A helical minibinder for a MerR family regulator

How does a small protein hold on to a surface that is both greasy and charged? The site on our target, a MerR family transcriptional regulator from Priestia, sets aromatic and aliphatic side chains among lysines and arginines. A partner has to cover the first kind while leaving the second with water or a polar group for company.

Here is the target sequence: MENVLTIKEVANITGVSVHTLRYYEKIGLLSHIKRDENGYRQYCEGDLSWIAFLLRLRKTGMPMIQMKQFSDLRSQGNSTASSRRKLLEEHHSNVQEEIKELEGNLQEIQKKIAYYKELEKQ

And here is the starting binder, 78 residues long: SEQDRIVEAVEDELAEILMGLVERGEGEARAERVLRRVEELIAEATDPRYRRALLVSREWAEEYVRAFRAIRARRAAQ

Here is the predicted structure of the unmutated complex.
Amino acid sequence: MENVLTIKEVANITGVSVHTLRYYEKIGLLSHIKRDENGYRQYCEGDLSWIAFLLRLRKTGMPMIQMKQFSDLRSQGNSTASSRRKLLEEHHSNVQEEIKELEGNLQEIQKKIAYYKELEKQ
Amino acid sequence: SEQDRIVEAVEDELAEILMGLVERGEGEARAERVLRRVEELIAEATDPRYRRALLVSREWAEEYVRAFRAIRARRAAQ
Repeated sequence: MENVLTIKEVANITGVSVHTLRYYEKIGLLSHIKRDENGYRQYCEGDLSWIAFLLRLRKTGMPMIQMKQFSDLRSQGNSTASSRRKLLEEHHSNVQEEIKELEGNLQEIQKKIAYYKELEKQ
Repeated sequence: SEQDRIVEAVEDELAEILMGLVERGEGEARAERVLRRVEELIAEATDPRYRRALLVSREWAEEYVRAFRAIRARRAAQ
């Protein structure tokens, strides 16, 4: 049982709730989570690595349905590697568009800052 | 606790709704009902942990409703 974590410990490390971790298991984003003799979840290093990846997808705005589609493809094995790559490429493109929008908004904020700096000289 | 059972029941239903969405594109009315129920529960919730769990469930329900509406719009355009 060494190198395993409880659901509460994983929640503390990752910053997501126990409810979210249970829901991820319920919908198949997390699979094959081992249980101890009393039925409590035991997360191994591989589970933590996978959870970290899922959280990166979520934090960059991937909807739950796309995360589910990716996980379903992953469960089918290496034959879906191309499909999984294409899903990630689409997500990457969406995130790049969002970064462009944020950079544009940031430029407008920088112009406003410059305006107020000039106003302060008066 | 009773609040834990309520949250678990909401999560179970959202999981079923997601499966219907992915597999068949079905369940829009069910998702809308869950969203309304969760919003009612939030309105009465005072415990911070319970309220936080409900807010996360609302976020999931809103995503599923939007996904159903997108499917319906595509089907109407065909």

All the structures and binding effects that follow are computed rather than measured, and they may be mistaken.

The binder meets the target with its first and third helices. The first runs past target H19, Y23, K26 and I27, while the third brings W60, E63 and Y64 up to the region around target M64. Every change is made to the binder, on the running best, which to begin with is the starting design.

We start with M to K at position 19 and A to D at position 53. With both in place, the design is predicted to outperform the running best. In the first helix, M19 lay against target I27 and K68, whereas the lysine finds no lasting partner. In the third, D53 touches target H19 as alanine did and adds a backbone hydrogen bond to it. Either change could be responsible, and both are carried forward.

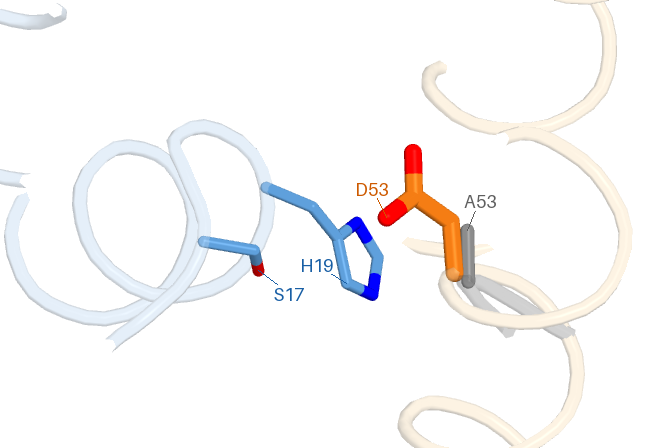
A to D at position 53, with the old side chain in gray, the new one in orange, and target S17 and H19 in blue. In every panel, a dashed line is a polar contact in that particular model; the description keeps to bonds found in a majority of the models.

Now take L to I at position 14, in the first helix. Next to the running best, this design is predicted to bind worse. Isoleucine still rests on target Y23, but the backbone hydrogen bond to that tyrosine goes, as do the contacts of binder E11 with Y23 and of binder L18 and V22 with target K68. Which loss matters, if any, is unclear. Leucine stays.

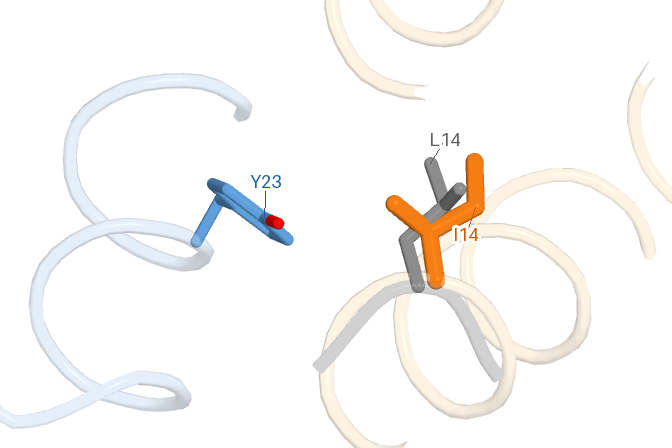
L to I at position 14, beside target Y23.

Carrying E to V at position 63, the binder forms a far weaker predicted interaction than the running best. The glutamate made a salt bridge with target R58 and a hydrogen bond to the backbone of target M64. Valine's side chain can do neither, which may explain the drop, though this design cannot be placed reliably on the target. We keep glutamate.

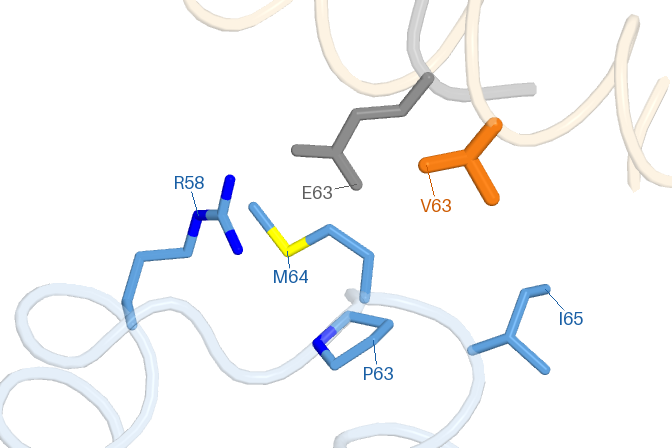
E to V at position 63, with target R58, P63, M64 and I65.

The next design pairs L to K at position 14 with L to M at position 18. Its modelled complex is far less tight than the running best. L14 sat against target Y23, and L18 against target I27, I65 and K68, but their replacements have no dependable binding arrangement to inspect. Burying a lysine's charge could be costly, although the methionine may share the blame. Both leucines remain.

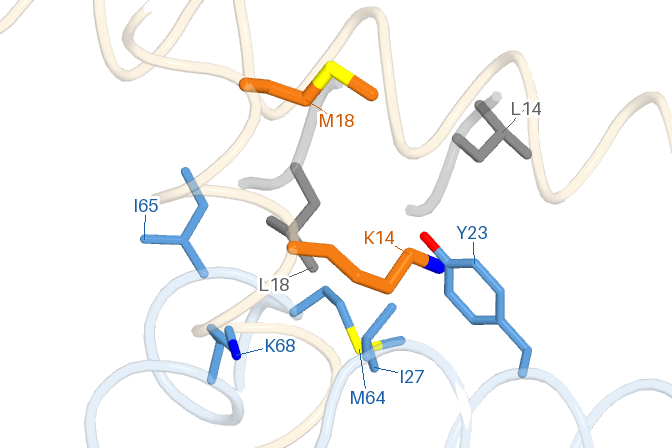
L to K at position 14 and L to M at position 18, laid onto the earlier design's pose, with target Y23, I27, M64, I65 and K68.

What about L to V at position 14 with V to N at position 56? Modelling suggests a large loss of affinity. V14 keeps touching target Y23 without the backbone hydrogen bond. In the third helix, V56 lay against target H19, while the polar asparagine only grazes target S17 and T20. Binder L18 and V22 also let go of target K68. This design cannot separate the two changes, and neither is kept.

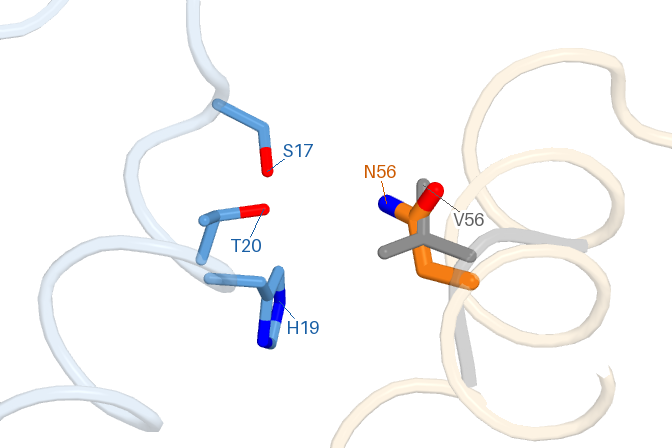
V to N at position 56, near target S17, H19 and T20.

If D to T at position 53 and Y to H at position 64 are tested together, the design is expected to come out far behind the running best. Threonine hardly reaches target H19, which aspartate both touched and hydrogen bonded. The smaller histidine preserves tyrosine's hydrogen bond to target Y23 and its contact with target M64. Elsewhere, binder F68 meets target I65, but binder V7 leaves H19 and the packing on target K68 is lost. Either change might loosen the fit, and both are dropped.

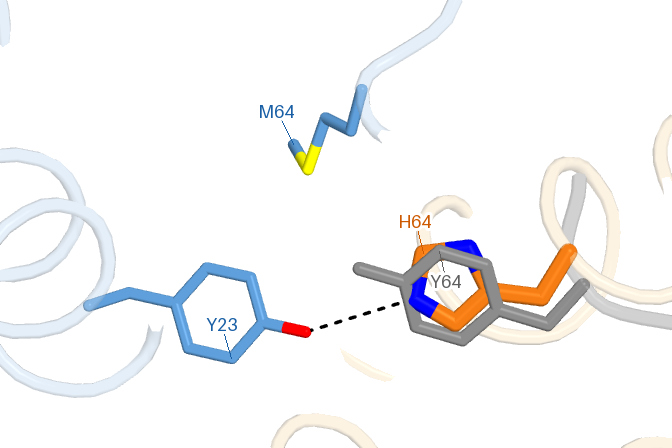
Y to H at position 64, with target Y23 and M64.

With L to I at position 18, the running best is predicted to remain the better binder. Isoleucine retains leucine's contacts with target I27, I65 and K68 and even adds M64. Binder K19 picks up target K26 and I27, while binder V7 and V22 lose their partners. The contacts alone don't explain the result, though branching next to the backbone may fit poorly here. The change is set aside.

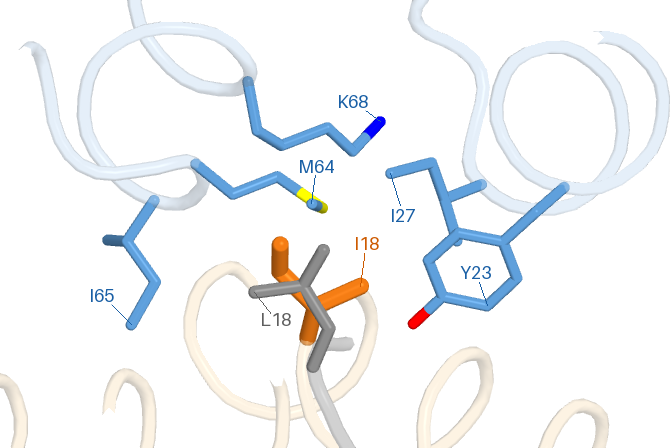
L to I at position 18, among target Y23, I27, M64, I65 and K68.

Another design combines E to K at position 8 with A to T at position 15, both in the first helix. Compared with the running best, its predicted binding is far worse. E8 only brushed target K26, and the lysine now puts a positive charge close to that positive side chain. Threonine touches K26 as alanine did and extends to target I27, while binder V22 loses target K68. Repulsion, crowding or both could be at work. Neither change goes forward.

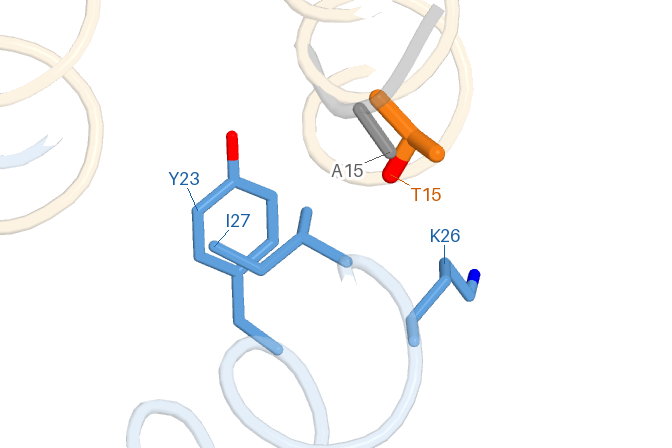
A to T at position 15, with target Y23, K26 and I27.

Carrying Y to I at position 64, the binder makes a much weaker computed interaction than the running best. Tyrosine hydrogen bonded to target Y23 and leaned on target M64, whereas isoleucine scarcely reaches Y23. Packing on target K68 goes too, and a new salt bridge from binder E59 to target R58 does not make up the difference. The position seems to need tyrosine's reach and polar tip, so tyrosine stays.

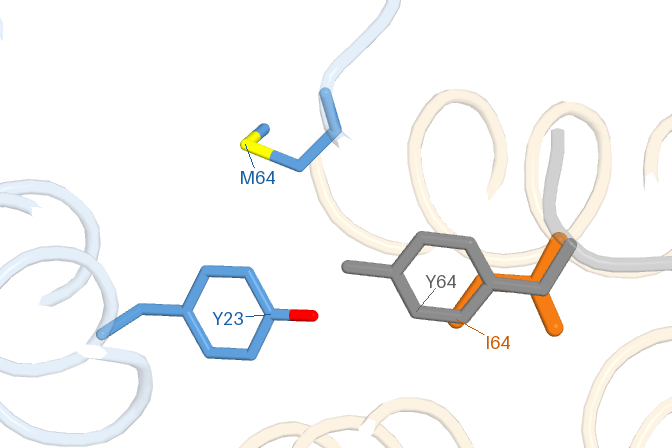
Y to I at position 64, beside target Y23 and M64.

With V in place of leucine, that is, L to V at position 18, the complex is predicted to hold less tightly than the running best. Leucine spanned target I27, I65 and K68, but valine reaches only I27, and binder V7 comes off target H19. Valine is probably too short to cover this patch, and it is not kept.

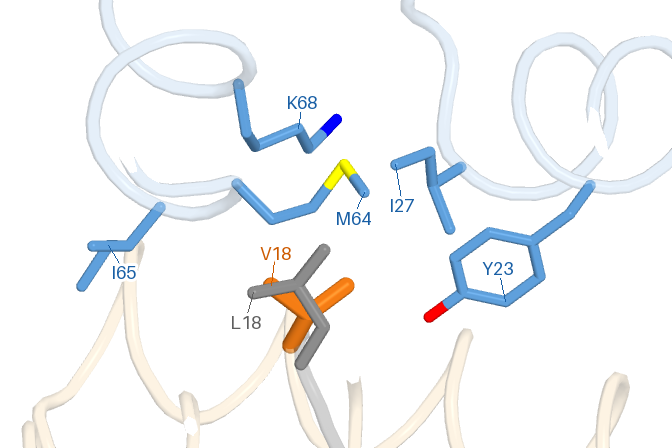
L to V at position 18, among target Y23, I27, M64, I65 and K68.

Upon L to F at position 18, modelling suggests that the binder gains affinity. Phenylalanine holds on to target I27, I65 and K68 and adds M64. Isoleucine reached those same residues, so the advantage plausibly lies in how a broad, flat ring covers them. Elsewhere, binder D53 gains a hydrogen bond to target S17, and binder V22 leaves K68. This design becomes the running best.

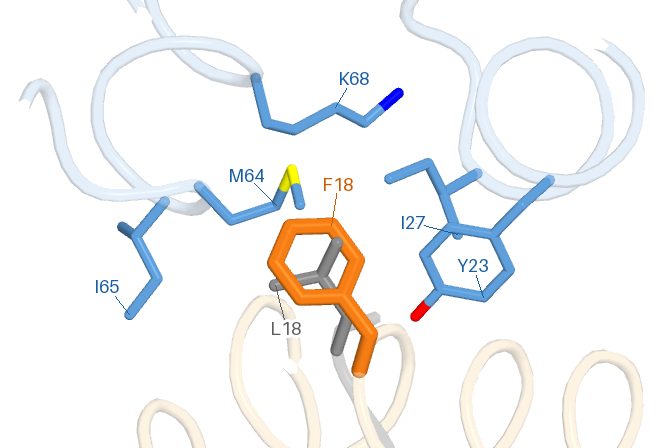
L to F at position 18, among target Y23, I27, M64, I65 and K68.

If R to K at position 49 is tested, it is expected to come out about level with the running best. This third-helix arginine had no stable contact with the target, and lysine merely skims target H19. The hydrogen bond from binder D53 to target S17 disappears at no evident cost. Swapping positive side chains at the rim appears to matter little, and arginine stays.

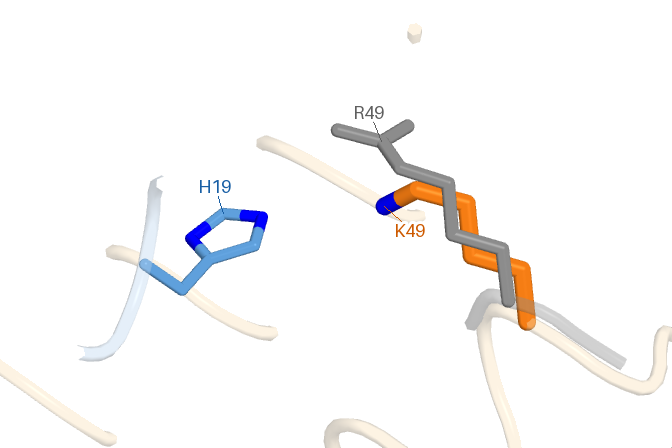
R to K at position 49, near target H19.

With D to N at position 53, the design is predicted to roughly match the running best. Asparagine stays against target H19 but gives up the hydrogen bond to target S17. Apparently neither that bond nor the negative charge is essential here. We continue with aspartate.

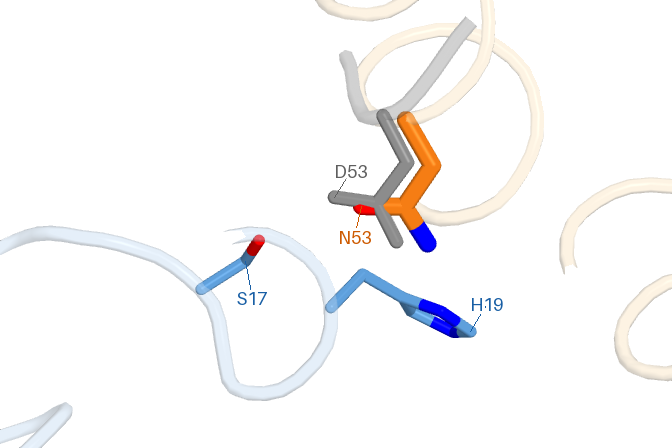
D to N at position 53, with target S17 and H19.

Next to the running best, a design with D to S at position 12 binds about equally well in the prediction. On the first helix, aspartate's salt bridge with target K26 becomes a hydrogen bond from serine, and binder D53 loses target S17. A neutral polar partner seems enough for the lysine, but without a gain the change is not kept.

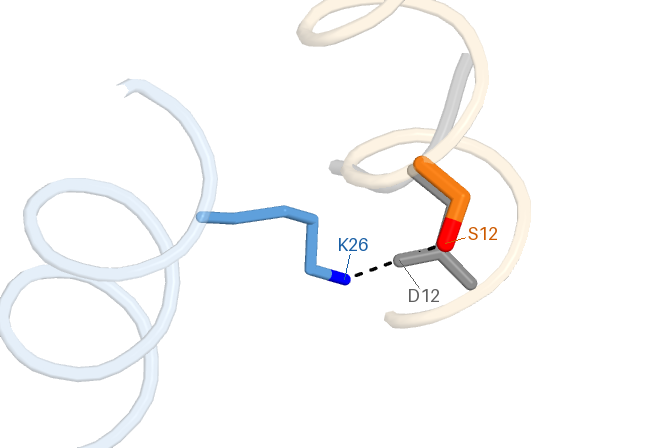
D to S at position 12, beside target K26.

Carrying F to Y at position 18, the binder forms a weaker predicted interaction than the running best. Both rings touch target I27, M64, I65 and K68, and binder D4 and E8 even gain contacts with target H19. The contacts therefore offer no explanation, though the added hydroxyl may be costly to strip of water in such greasy surroundings. Phenylalanine stays.

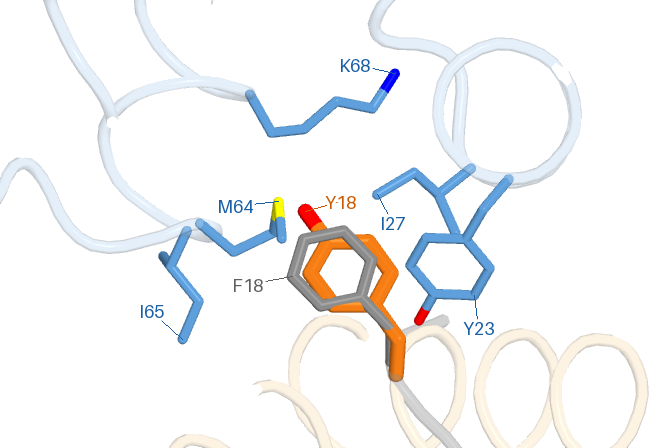
F to Y at position 18, among target Y23, I27, M64, I65 and K68.

Now L to V at position 14 comes on its own. The modelled complex is about as tight as the running best. Valine keeps contact with target Y23 and loses the backbone hydrogen bond, while binder E11 leaves Y23 and binder D53 leaves target S17. So that backbone bond looks dispensable. Suspicion for the earlier paired loss shifts toward position 56, although the binder has since acquired F18. Leucine is retained.

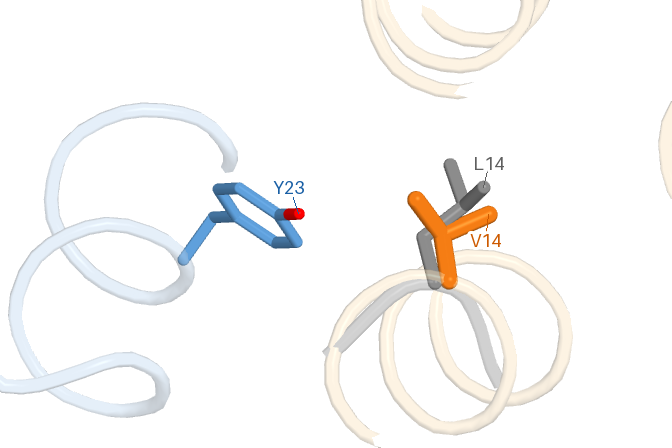
L to V at position 14, beside target Y23.

Upon E to M at position 63, modelling points to a large loss of affinity. Methionine lies against target R58 and M64 but makes neither glutamate's salt bridge nor its hydrogen bond to the backbone. Binder E59 pairs with R58 instead, and contacts around target H19 reshuffle. With valine and methionine both faring so poorly, the carboxylate is probably what counts, and glutamate stays.

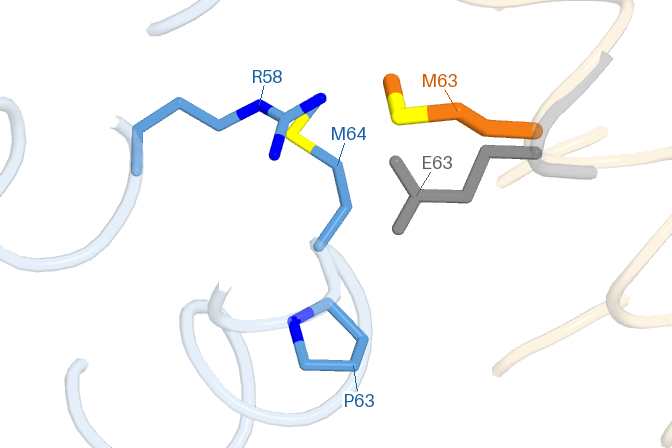
E to M at position 63, with target R58, P63 and M64.

If E to Q at position 8 is tested, the prediction puts it roughly level with the running best. By this stage E8 makes a salt bridge with target R22, which glutamine only just reaches. That ion pair seems to add little, perhaps because water competes for it. The running best is unchanged.

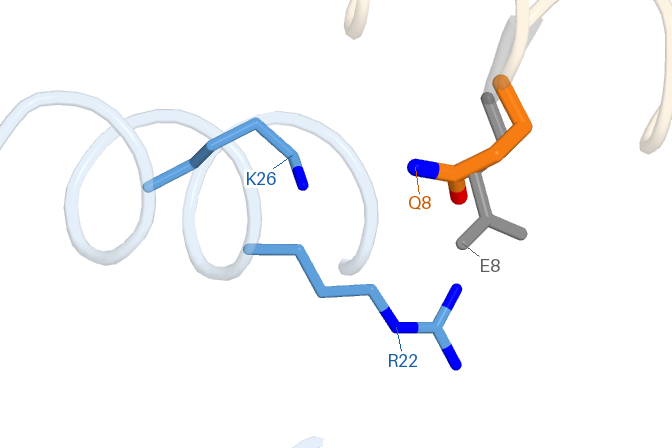
E to Q at position 8, near target R22 and K26.

With E to N at position 11, the design is predicted to outperform the running best. This first-helix glutamate had polar contacts with target H19, R22 and K26 at the start, but by now it simply rests on target Y23, as does asparagine. The gains appear nearby, where binder D4 and E8 form hydrogen bonds to H19 and D4 also settles against it. Removing a charge from this acidic stretch may let its neighbours sit better. The change is kept.

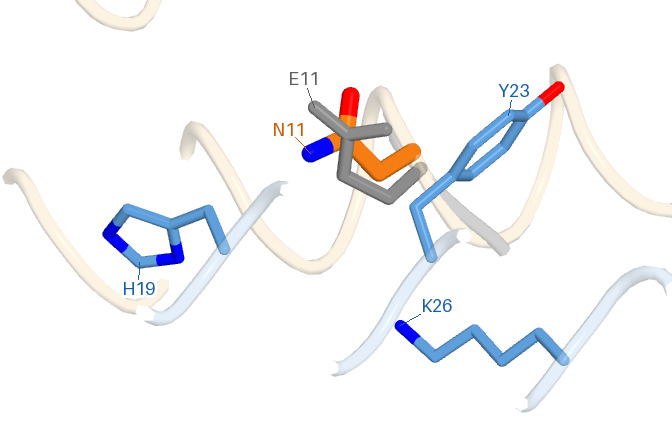
E to N at position 11, with target H19, Y23 and K26.

That design is the best overall, and it is predicted to bind far better than the start. It carries E to N at position 11, L to F at position 18, M to K at position 19 and A to D at position 53.

Here is its sequence: SEQDRIVEAVNDELAEIFKGLVERGEGEARAERVLRRVEELIAEATDPRYRRDLLVSREWAEEYVRAFRAIRARRAAQ

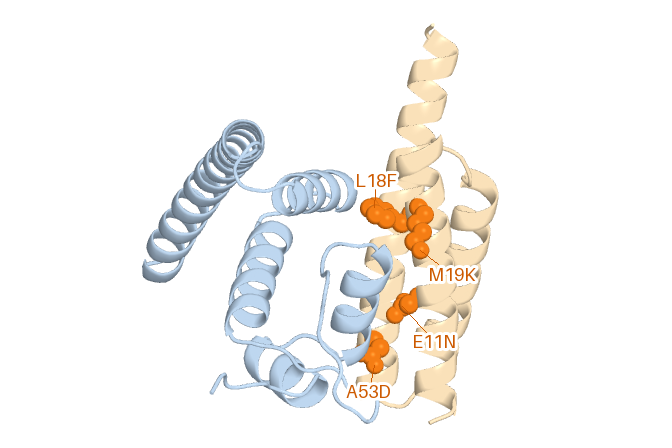
The whole final complex, with the target in pale blue, the binder in pale orange, and the side chains that differ from the start as orange spheres.

So what does this target want? The predictions favor a broad nonpolar ring at binder position 18, over target I27, M64, I65 and K68. They favor glutamate at position 63, joining target R58 and the backbone of M64, and tyrosine at position 64, bridging target Y23 and M64. Binder W60 lies in the same region but was never varied. Against target Y23, position 14 accepts leucine or valine, and position 11 does better with asparagine than glutamate. Toward the edges, positions 8, 12 and 53 each tolerate a neutral polar side chain in place of an acid.

The predictions argue against a nonpolar side chain at position 63, isoleucine at 14 or 64, and valine, isoleucine or tyrosine at 18. Lysine at 8 or 14 and asparagine at 56 also deserve caution, though each was seen only alongside another change.